# Mutating a nanobody against a Chlorogloeopsis phasin domain-containing protein

Target, a phasin domain-containing protein from Chlorogloeopsis: MHKISNQSIQQSIQHSLLAQKHGDLVFTCGKSLQKHENQTIQEYGSFIEEYSQIIQQYAQESLMYSQLLIYAQNSTMIYSKAVEAHAKAAKAYGMAMRMYKQVVEMIIKGV

Starting nanobody, numbered sequentially along the chain: QVQLVESGGGLVQPGRSLRLSCAASGYDLDFGRPAWYRQAPGKQRELVASIGITGSTTYADSVKGRFTISRDNGKNTVYLQMNSLKPEDTAVYYCNVFPRDYWGQGTQVTVSS

In silico complex, binder last:
């Protein structure tokens, strides 16, 4: 009979808030690329901005389930949903930031 | 290795419908921006429709209201529903996924009386 600890609930909330900050960063990165005069770079920027929307959606979902755990500490289902949503946000963040770094390298090299 | 396979083309009369499919392997279409292009003989390849990772869609003016792009999350497949087909829609249709430069081999659509 596992009760999800208060420490685990607080860690889940903090991870969700971090994911929100990641979404904000990716949004800024995407917008920055859209200011470039090259249309192909602008298209990468638009695509990265789409990733920021997905990250923010999953981060908000993760935060919602994490906060529900305050009132449902015996619910492994709610905890699993929070973890799953956070994992999806983190995967999208990693993909977006890898792409952003590659595009910036292309700009610096002039290709 | 990434492969994109188009299917569903054929010969149809004007006003009829076709549904094209693009099945992907080796790449998760949910993390790309799939698109359909077409190329008629002697013309440049042109964008027909695209669908973003958020589900937002873009269409060429010549197909708006007649064509619908969609995706199936469980099948790693993108579709193009083509209604009210016209002879001008005759072309080889290709799928592509941005930002990766992967193309299928194409499927012929012929609209003729």
């Amino acid at each position: 009979m596992h009760k999800i600890s208060n420490q685990s609930i607080q860690q889940s909330i903090q991870h969700s808030l971090l994911a929100q900050k990641h979404g904000d960063l990716v949004f800024t990165c995407g917008k920055s690329l859209q200011k470039h005069e090259n249309q192909t770079i602008q298209e990468y920027g638009s695509f990265i901005e789409e990733y920021s929307q997905i990250i923010q959606q999953y981060a908000q979902e993760s935060l919602m389930y994490s906060q529900l755990l305050i009132y449902a500490q015996n619910s492994t289902m709610i905890y699993s949903k929070a973890v799953e949503a956070h994992a999806k946000a983190a995967k999208a963040y990693g993909m977006a930031m890898r792409m952003y770094k590659q595009v910036v390298e292309m700009i610096i090299k002039g290709v | 290795q990434v492969q994109l396979v188009e299917s569903g083309g054929g010969l149809v009369q004007p006003g009829r419908s076709l549904r094209l499919s693009c099945a992907a392997s080796g790449y998760d279409l949910d993390f790309g921006r799939p698109a359909w292009y077409r190329q008629a003989p002697g013309k440049q390849r042109e964008l027909v429709a695209s669908i973003g990772i958020t589900g937002s869609t873009t269409y060429a003016d010549s197909v708006k209201g007649r064509f619908t792009i969609s995706r199936d999350n469980g099948k790693n497949t993108v579709y193009l529903q083509m209604n009210s087909l016209k002879p001008e829609d005759t072309a080889v249709y290709y799928c592509n996924v941005f930002p990766r430069d992967y193309w299928g081999q194409g499927t012929q659509v012929t609209v003729s009386s």

Every structure and outcome here comes from prediction, and none has been measured.

## Phenylalanine 98 to methionine

In CDR3, Phe98 rests against the target's Glu43, Tyr44 and Phe47. What does methionine do there?

Result: A predicted gain, and this variant becomes the template. Met98 keeps only the Phe47 contact, and the binder's Ile53 now reaches that ring too. A flexible chain may fit here more easily than a rigid ring.

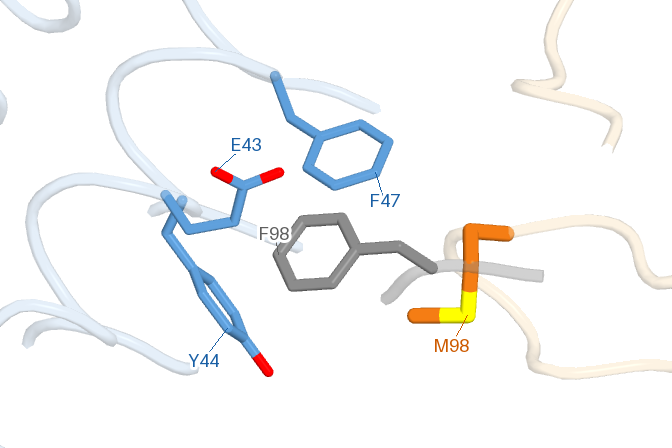
Phenylalanine 98 to methionine beside Glu43, Tyr44 and Phe47, with the old side chain gray, the new one orange and target residues blue. Throughout, dashed lines are the polar contacts of just the one model drawn; the description keeps to bonds found in a majority of the models.

## Arginine 33 to lysine

Arg33 in CDR1 forms salt bridges with the target's Glu43 and Glu50, hydrogen-bonds to Ser46 and lies against Phe47. Can lysine stand in?

Result: The predicted loss is large, with no reliable binding pose. Lysine keeps the charge but probably cannot engage several partners as arginine's broad, flat tip does.

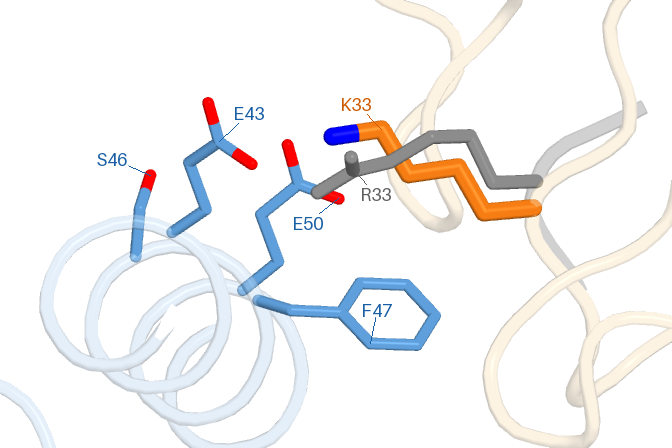
Arginine 33 to lysine, with the target's Glu43, Ser46, Phe47 and Glu50.

## Arginine 33 to lysine, methionine 98 to glutamine

Arg33 and Met98 both touch the target's Phe47. What if lysine is paired with a polar glutamine at 98?

Result: A large predicted loss, again without a credible complex. Lysine alone does as much, so glutamine's effect is unknown.

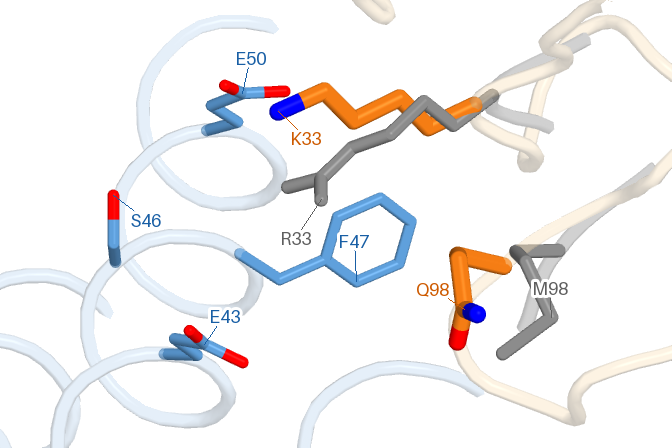
Arginine 33 to lysine and methionine 98 to glutamine, near the target's Glu43, Ser46, Phe47 and Glu50.

## Proline 99 to valine

CDR3's Pro99 sits against the target's Phe47 and Met99. How does valine, similar in size, compare?

Result: It brings a large predicted loss and an uncertain placement. Both residues are nonpolar, so proline's hold on the loop's shape may be what matters.

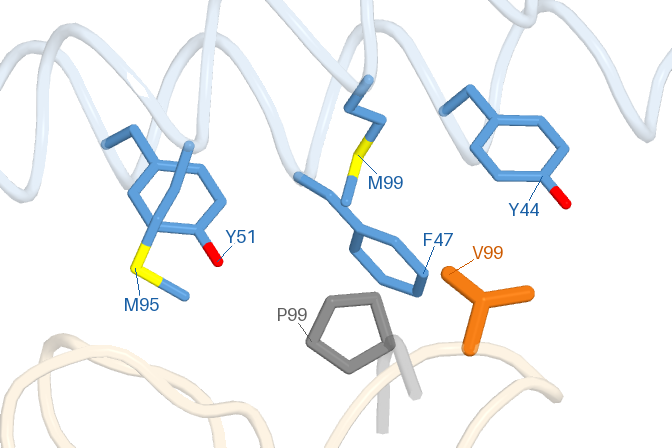
Proline 99 to valine, with the target's Tyr44, Phe47, Tyr51, Met95 and Met99.

## Methionine 98 to leucine

Met98 contacts only the target's Phe47. What happens with leucine?

Result: Essentially no predicted change, and the template keeps methionine. Leu98 makes the same contact, suggesting that either medium-sized aliphatic chain serves.

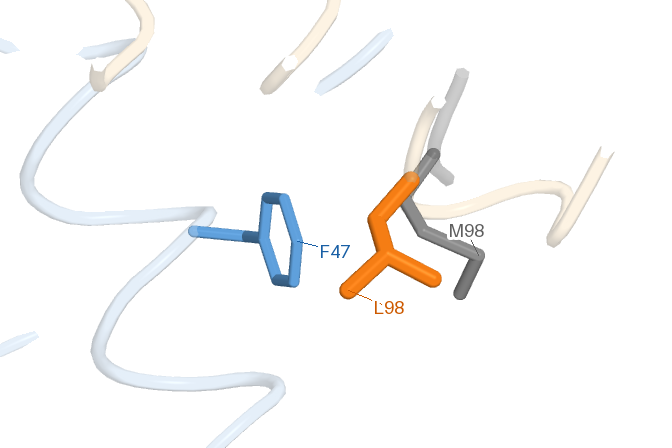
Methionine 98 to leucine, beside the target's Phe47.

## Aspartate 30 to glutamate, threonine 54 to proline

Asp30 in CDR1 grazes the target's Tyr58, while Thr54 in CDR2 lies against Glu50 and Gln53. What comes of lengthening one and making the other rigid?

Result: A large predicted gain makes this the template. Glu30 hydrogen-bonds to Tyr58 and both packs and forms a salt bridge with the target's Lys88, presumably thanks to its longer reach. Pro54 keeps threonine's partners and may steady the loop. This variant alone cannot divide the credit.

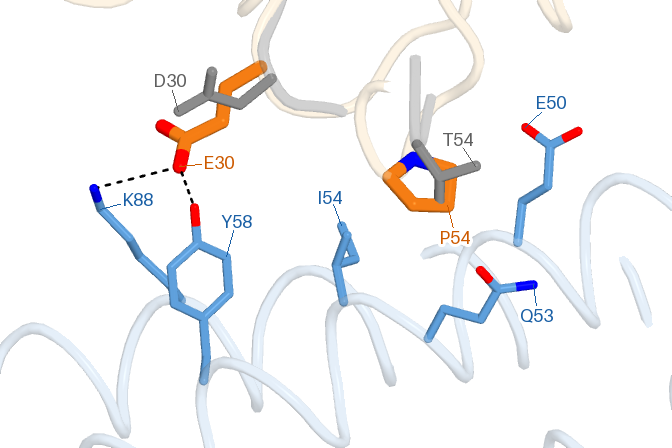
Threonine 54 to proline and aspartate 30 to glutamate, with the target's Glu50, Gln53, Ile54, Tyr58 and Lys88.

## Aspartate 28 to alanine, phenylalanine 31 to leucine

In CDR1, Asp28 forms a salt bridge with the target's Lys91. Phe31 makes a backbone hydrogen bond with Tyr51 and nestles among Ile54, Lys88, Lys91, Ala92 and Met95. How do smaller residues fare?

Result: The nanobody shifts pose, at a large predicted loss. Ala28 has no consistent partner, and Leu31 moves to the target's Arg98 and Gln102. Losing the charge, the ring or both may unseat the loop.

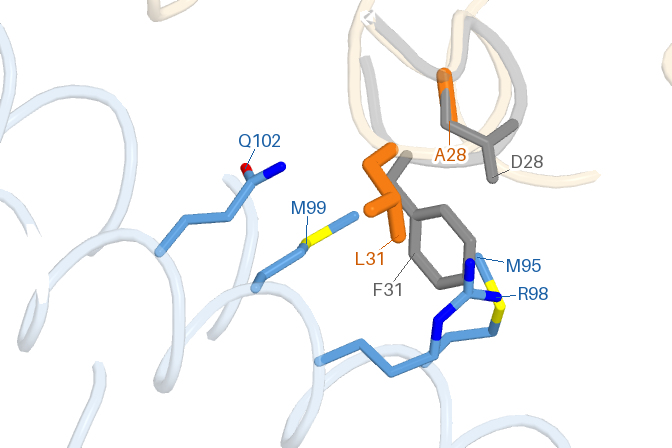
Phenylalanine 31 to leucine and aspartate 28 to alanine, with the old binder laid onto the new pose near the target's Met95, Arg98, Met99 and Gln102.

## Tyrosine 27 to phenylalanine, glutamate 30 to lysine

CDR1's Tyr27 brushes the target's Tyr51, and Glu30 engages Tyr58 and Lys88. What follows from removing a hydroxyl and reversing a charge?

Result: A large predicted loss, with no dependable pose. Repulsion between Lys30 and the target's Lys88 is plausible, though the mutations are not tested separately.

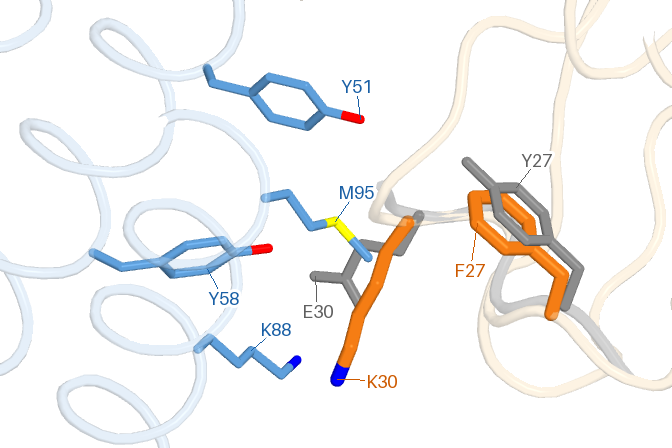
Glutamate 30 to lysine and tyrosine 27 to phenylalanine, laid onto the earlier pose near the target's Tyr51, Tyr58, Lys88 and Met95.

## Glycine 52 to serine

Gly52 in CDR2 makes only faint contact with the target's Glu50. Does a small side chain make a difference?

Result: Serine gives a predicted gain and joins the template. Its contact with Glu50 is just as faint, so the contacts do not explain the improvement.

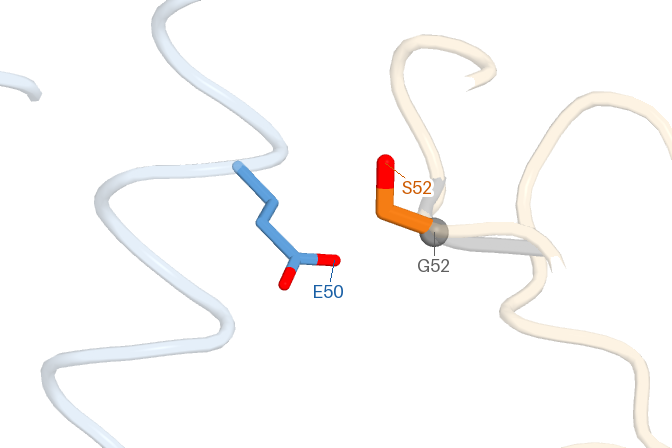
Glycine 52 to serine, beside the target's Glu50.

## Proline 54 to leucine, proline 99 to threonine

Pro54 now lies against the target's Glu50, Gln53 and Ile54, and Pro99 against Phe47 and Met99. What if both prolines are replaced?

Result: The pair produces a large predicted loss. Leu54 leaves Glu50, Thr99 trades its partners for the target's Tyr44, and Arg33 loses its bond to Ser46. Both loops may loosen, outweighing new contacts made by the binder's Tyr27.

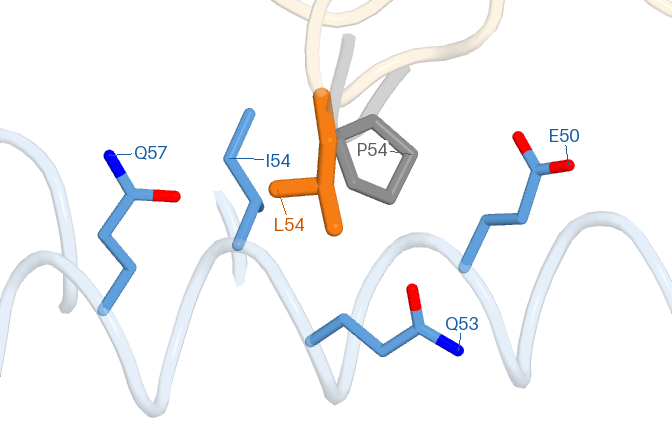
Proline 54 to leucine, with the target's Glu50, Gln53, Ile54 and Gln57.

## Proline 99 to asparagine

Can polar asparagine take Pro99's place against the target's Phe47 and Met99?

Result: A large predicted loss. Asn99 keeps Phe47 but misses Met99, and the binder's Met98 slips off Phe47. As with valine, a less constrained loop is a likely cause.

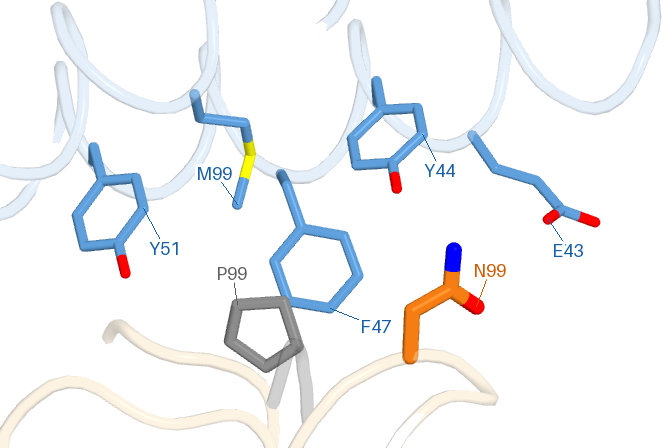
Proline 99 to asparagine, with the target's Glu43, Tyr44, Phe47, Tyr51 and Met99.

## Proline 54 to valine, arginine 100 to histidine

Pro54 touches the target's Glu50, Gln53 and Ile54, while Arg100 in CDR3 sits near the target's similarly charged Arg98. How do valine and histidine do?

Result: Together they give a predicted loss. His100 removes the charge clash and skims the target's Met95, but Val54 misses Ile54 and Glu30 stops packing on Lys88. The lost packing may outweigh both that relief and a new hydrogen bond from Ser52 to Glu50.

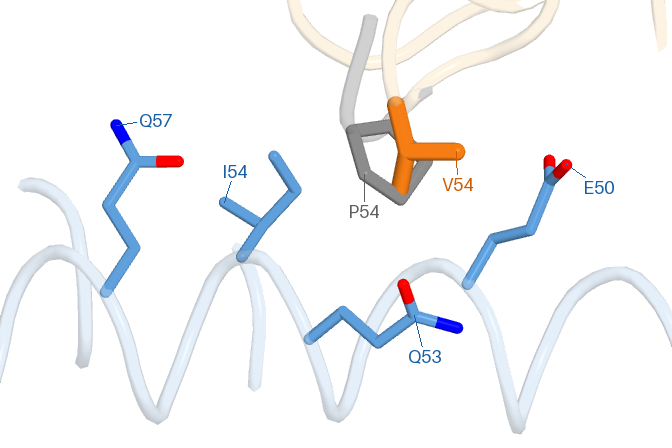
Proline 54 to valine, with the target's Glu50, Gln53, Ile54 and Gln57.

## Phenylalanine 31 to valine, arginine 33 to tyrosine

Phe31 lies between the target's Ile54 and its Lys88 to Met95 stretch, and Arg33 holds Ser46, Phe47 and Glu50. What happens when both change?

Result: No convincing complex emerges, a large predicted loss. Valine fills less space and tyrosine cannot form a salt bridge; either could be responsible.

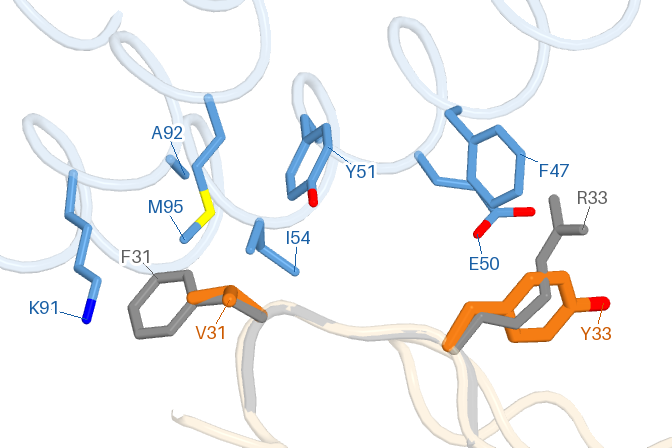
Phenylalanine 31 to valine and arginine 33 to tyrosine, laid onto the earlier pose near the target's Phe47, Glu50, Tyr51, Ile54, Lys91 and Met95.

## Proline 54 to threonine

Pro54 contacts the target's Glu50, Gln53 and Ile54. What does restoring the original threonine do?

Result: A predicted loss. Thr54 misses Ile54, and Glu30 again stops packing on Lys88. Proline therefore contributes in its own right, perhaps by positioning the loop.

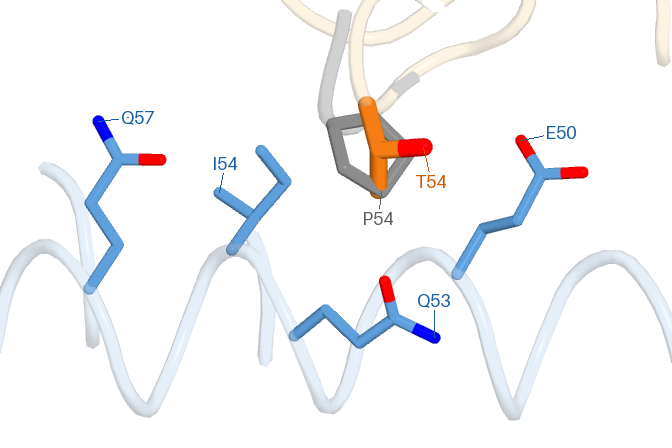
Proline 54 to threonine, with the target's Glu50, Gln53, Ile54 and Gln57.

## Tyrosine 27 to histidine, isoleucine 53 to valine

Tyr27 skims the target's Tyr51. Ile53 in CDR2 makes a backbone hydrogen bond with Glu50 and presses against Glu50, Tyr51 and Ile54. What if both shrink?

Result: The outcome is a predicted loss. Val53 keeps isoleucine's partners, His27 finds no lasting contact, and Glu30's packing on Lys88 disappears. Either mutation might loosen the fit.

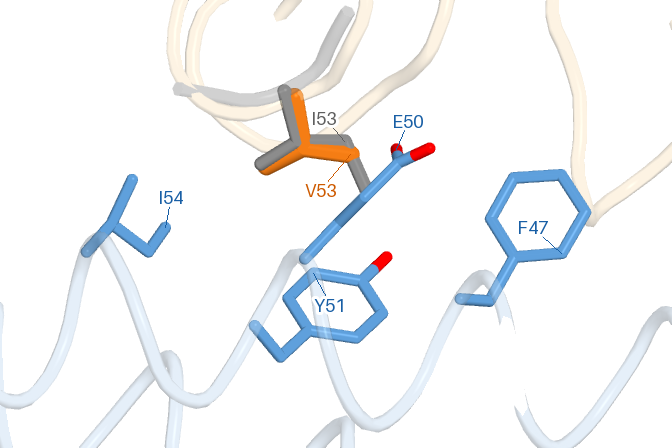
Isoleucine 53 to valine, with the target's Phe47, Glu50, Tyr51 and Ile54.

## Proline 54 to serine, methionine 98 to glycine

Pro54 meets the target's Glu50, Gln53 and Ile54, and Met98 meets Phe47. How do two very small residues compare?

Result: A large predicted loss leaves the pose unresolved. Both mutations remove nonpolar surface and probably make their loops more mobile.

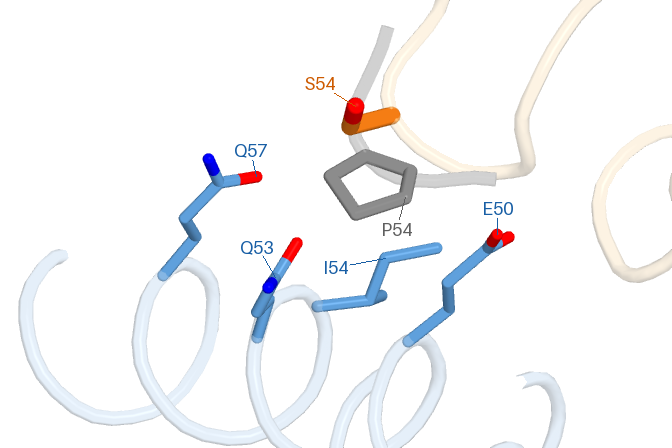
Proline 54 to serine, with the target's Glu50, Gln53, Ile54 and Gln57.

## Aspartate 28 to arginine, isoleucine 53 to leucine

Asp28 pairs with the target's Lys91, and Ile53 lies against Glu50, Tyr51 and Ile54. What do a charge reversal and a shifted branch do?

Result: They bring a large predicted loss and no trustworthy placement. Arg28 may repel Lys91, though leucine's shape could also contribute.

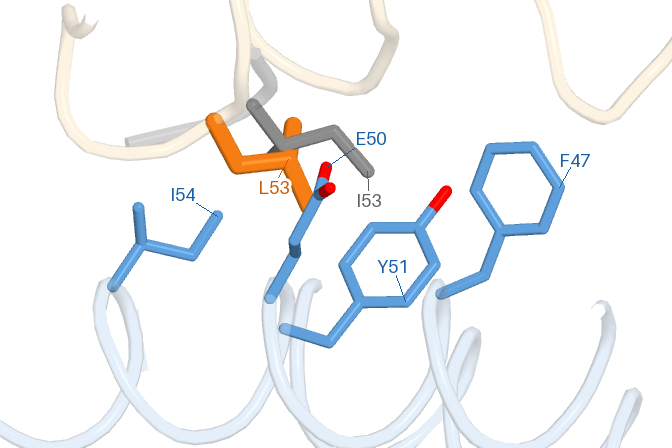
Isoleucine 53 to leucine, laid onto the earlier pose near the target's Phe47, Glu50, Tyr51 and Ile54.

## Isoleucine 53 to threonine

Can threonine, also branched but polar, replace Ile53 against the target's Glu50, Tyr51 and Ile54?

Result: A large predicted loss, even though Thr53 keeps those partners and adds a hydrogen bond to Glu50. The binder's Phe31 and Pro54 both lose the target's Ile54, suggesting that isoleucine supports a nonpolar cluster worth more than the extra bond.

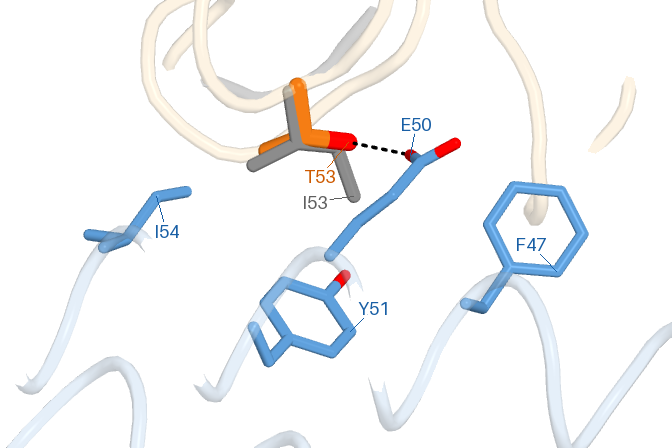
Isoleucine 53 to threonine, with the target's Phe47, Glu50, Tyr51 and Ile54.

## Proline 54 to threonine, methionine 98 to glycine

Pro54 rests on the target's Glu50, Gln53 and Ile54, and Met98 on Phe47. What if threonine returns while position 98 loses its side chain?

Result: The predicted loss is large, and the pose is uncertain. Threonine alone costs less, so glycine likely adds harm by giving up Phe47 or loosening CDR3.

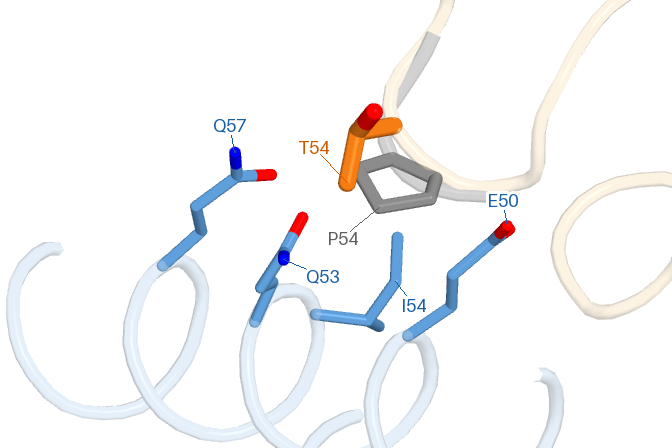
Proline 54 to threonine, with the target's Glu50, Gln53, Ile54 and Gln57.

## The best design and what this target wants

The best design carries aspartate 30 to glutamate, glycine 52 to serine, threonine 54 to proline and phenylalanine 98 to methionine. It shows a large predicted gain over the start, with a confidently modelled interface.

Its sequence: QVQLVESGGGLVQPGRSLRLSCAASGYDLEFGRPAWYRQAPGKQRELVASISIPGSTTYADSVKGRFTISRDNGKNTVYLQMNSLKPEDTAVYYCNVMPRDYWGQGTQVTVSS

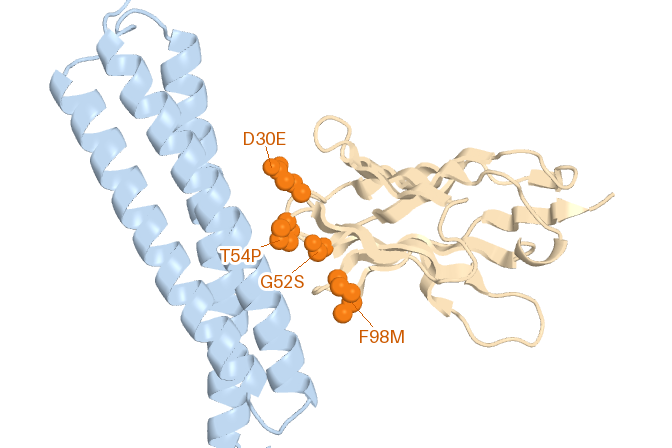
The final complex, with the target pale blue, the binder pale orange and side chains that differ from the start as orange spheres.

On this helical surface, the predictions favor acidic binder residues at 28 and 30, facing the target's Lys91 and Lys88, and arginine at 33 for Ser46, Phe47 and Glu50. They favor a nonpolar cluster of Phe31, Ile53 and Pro54 around the target's Ile54, with serine at 52. Against the target's Phe47, they prefer methionine or leucine at 98 and proline at 99. Support for positions 28, 30 and 31 comes only from paired mutations.

The predictions argue against lysine at 33, a polar residue at 53 and replacing either proline. Less directly, they also disfavor positive charge at 28 or 30, a smaller residue at 31 and glycine at 98.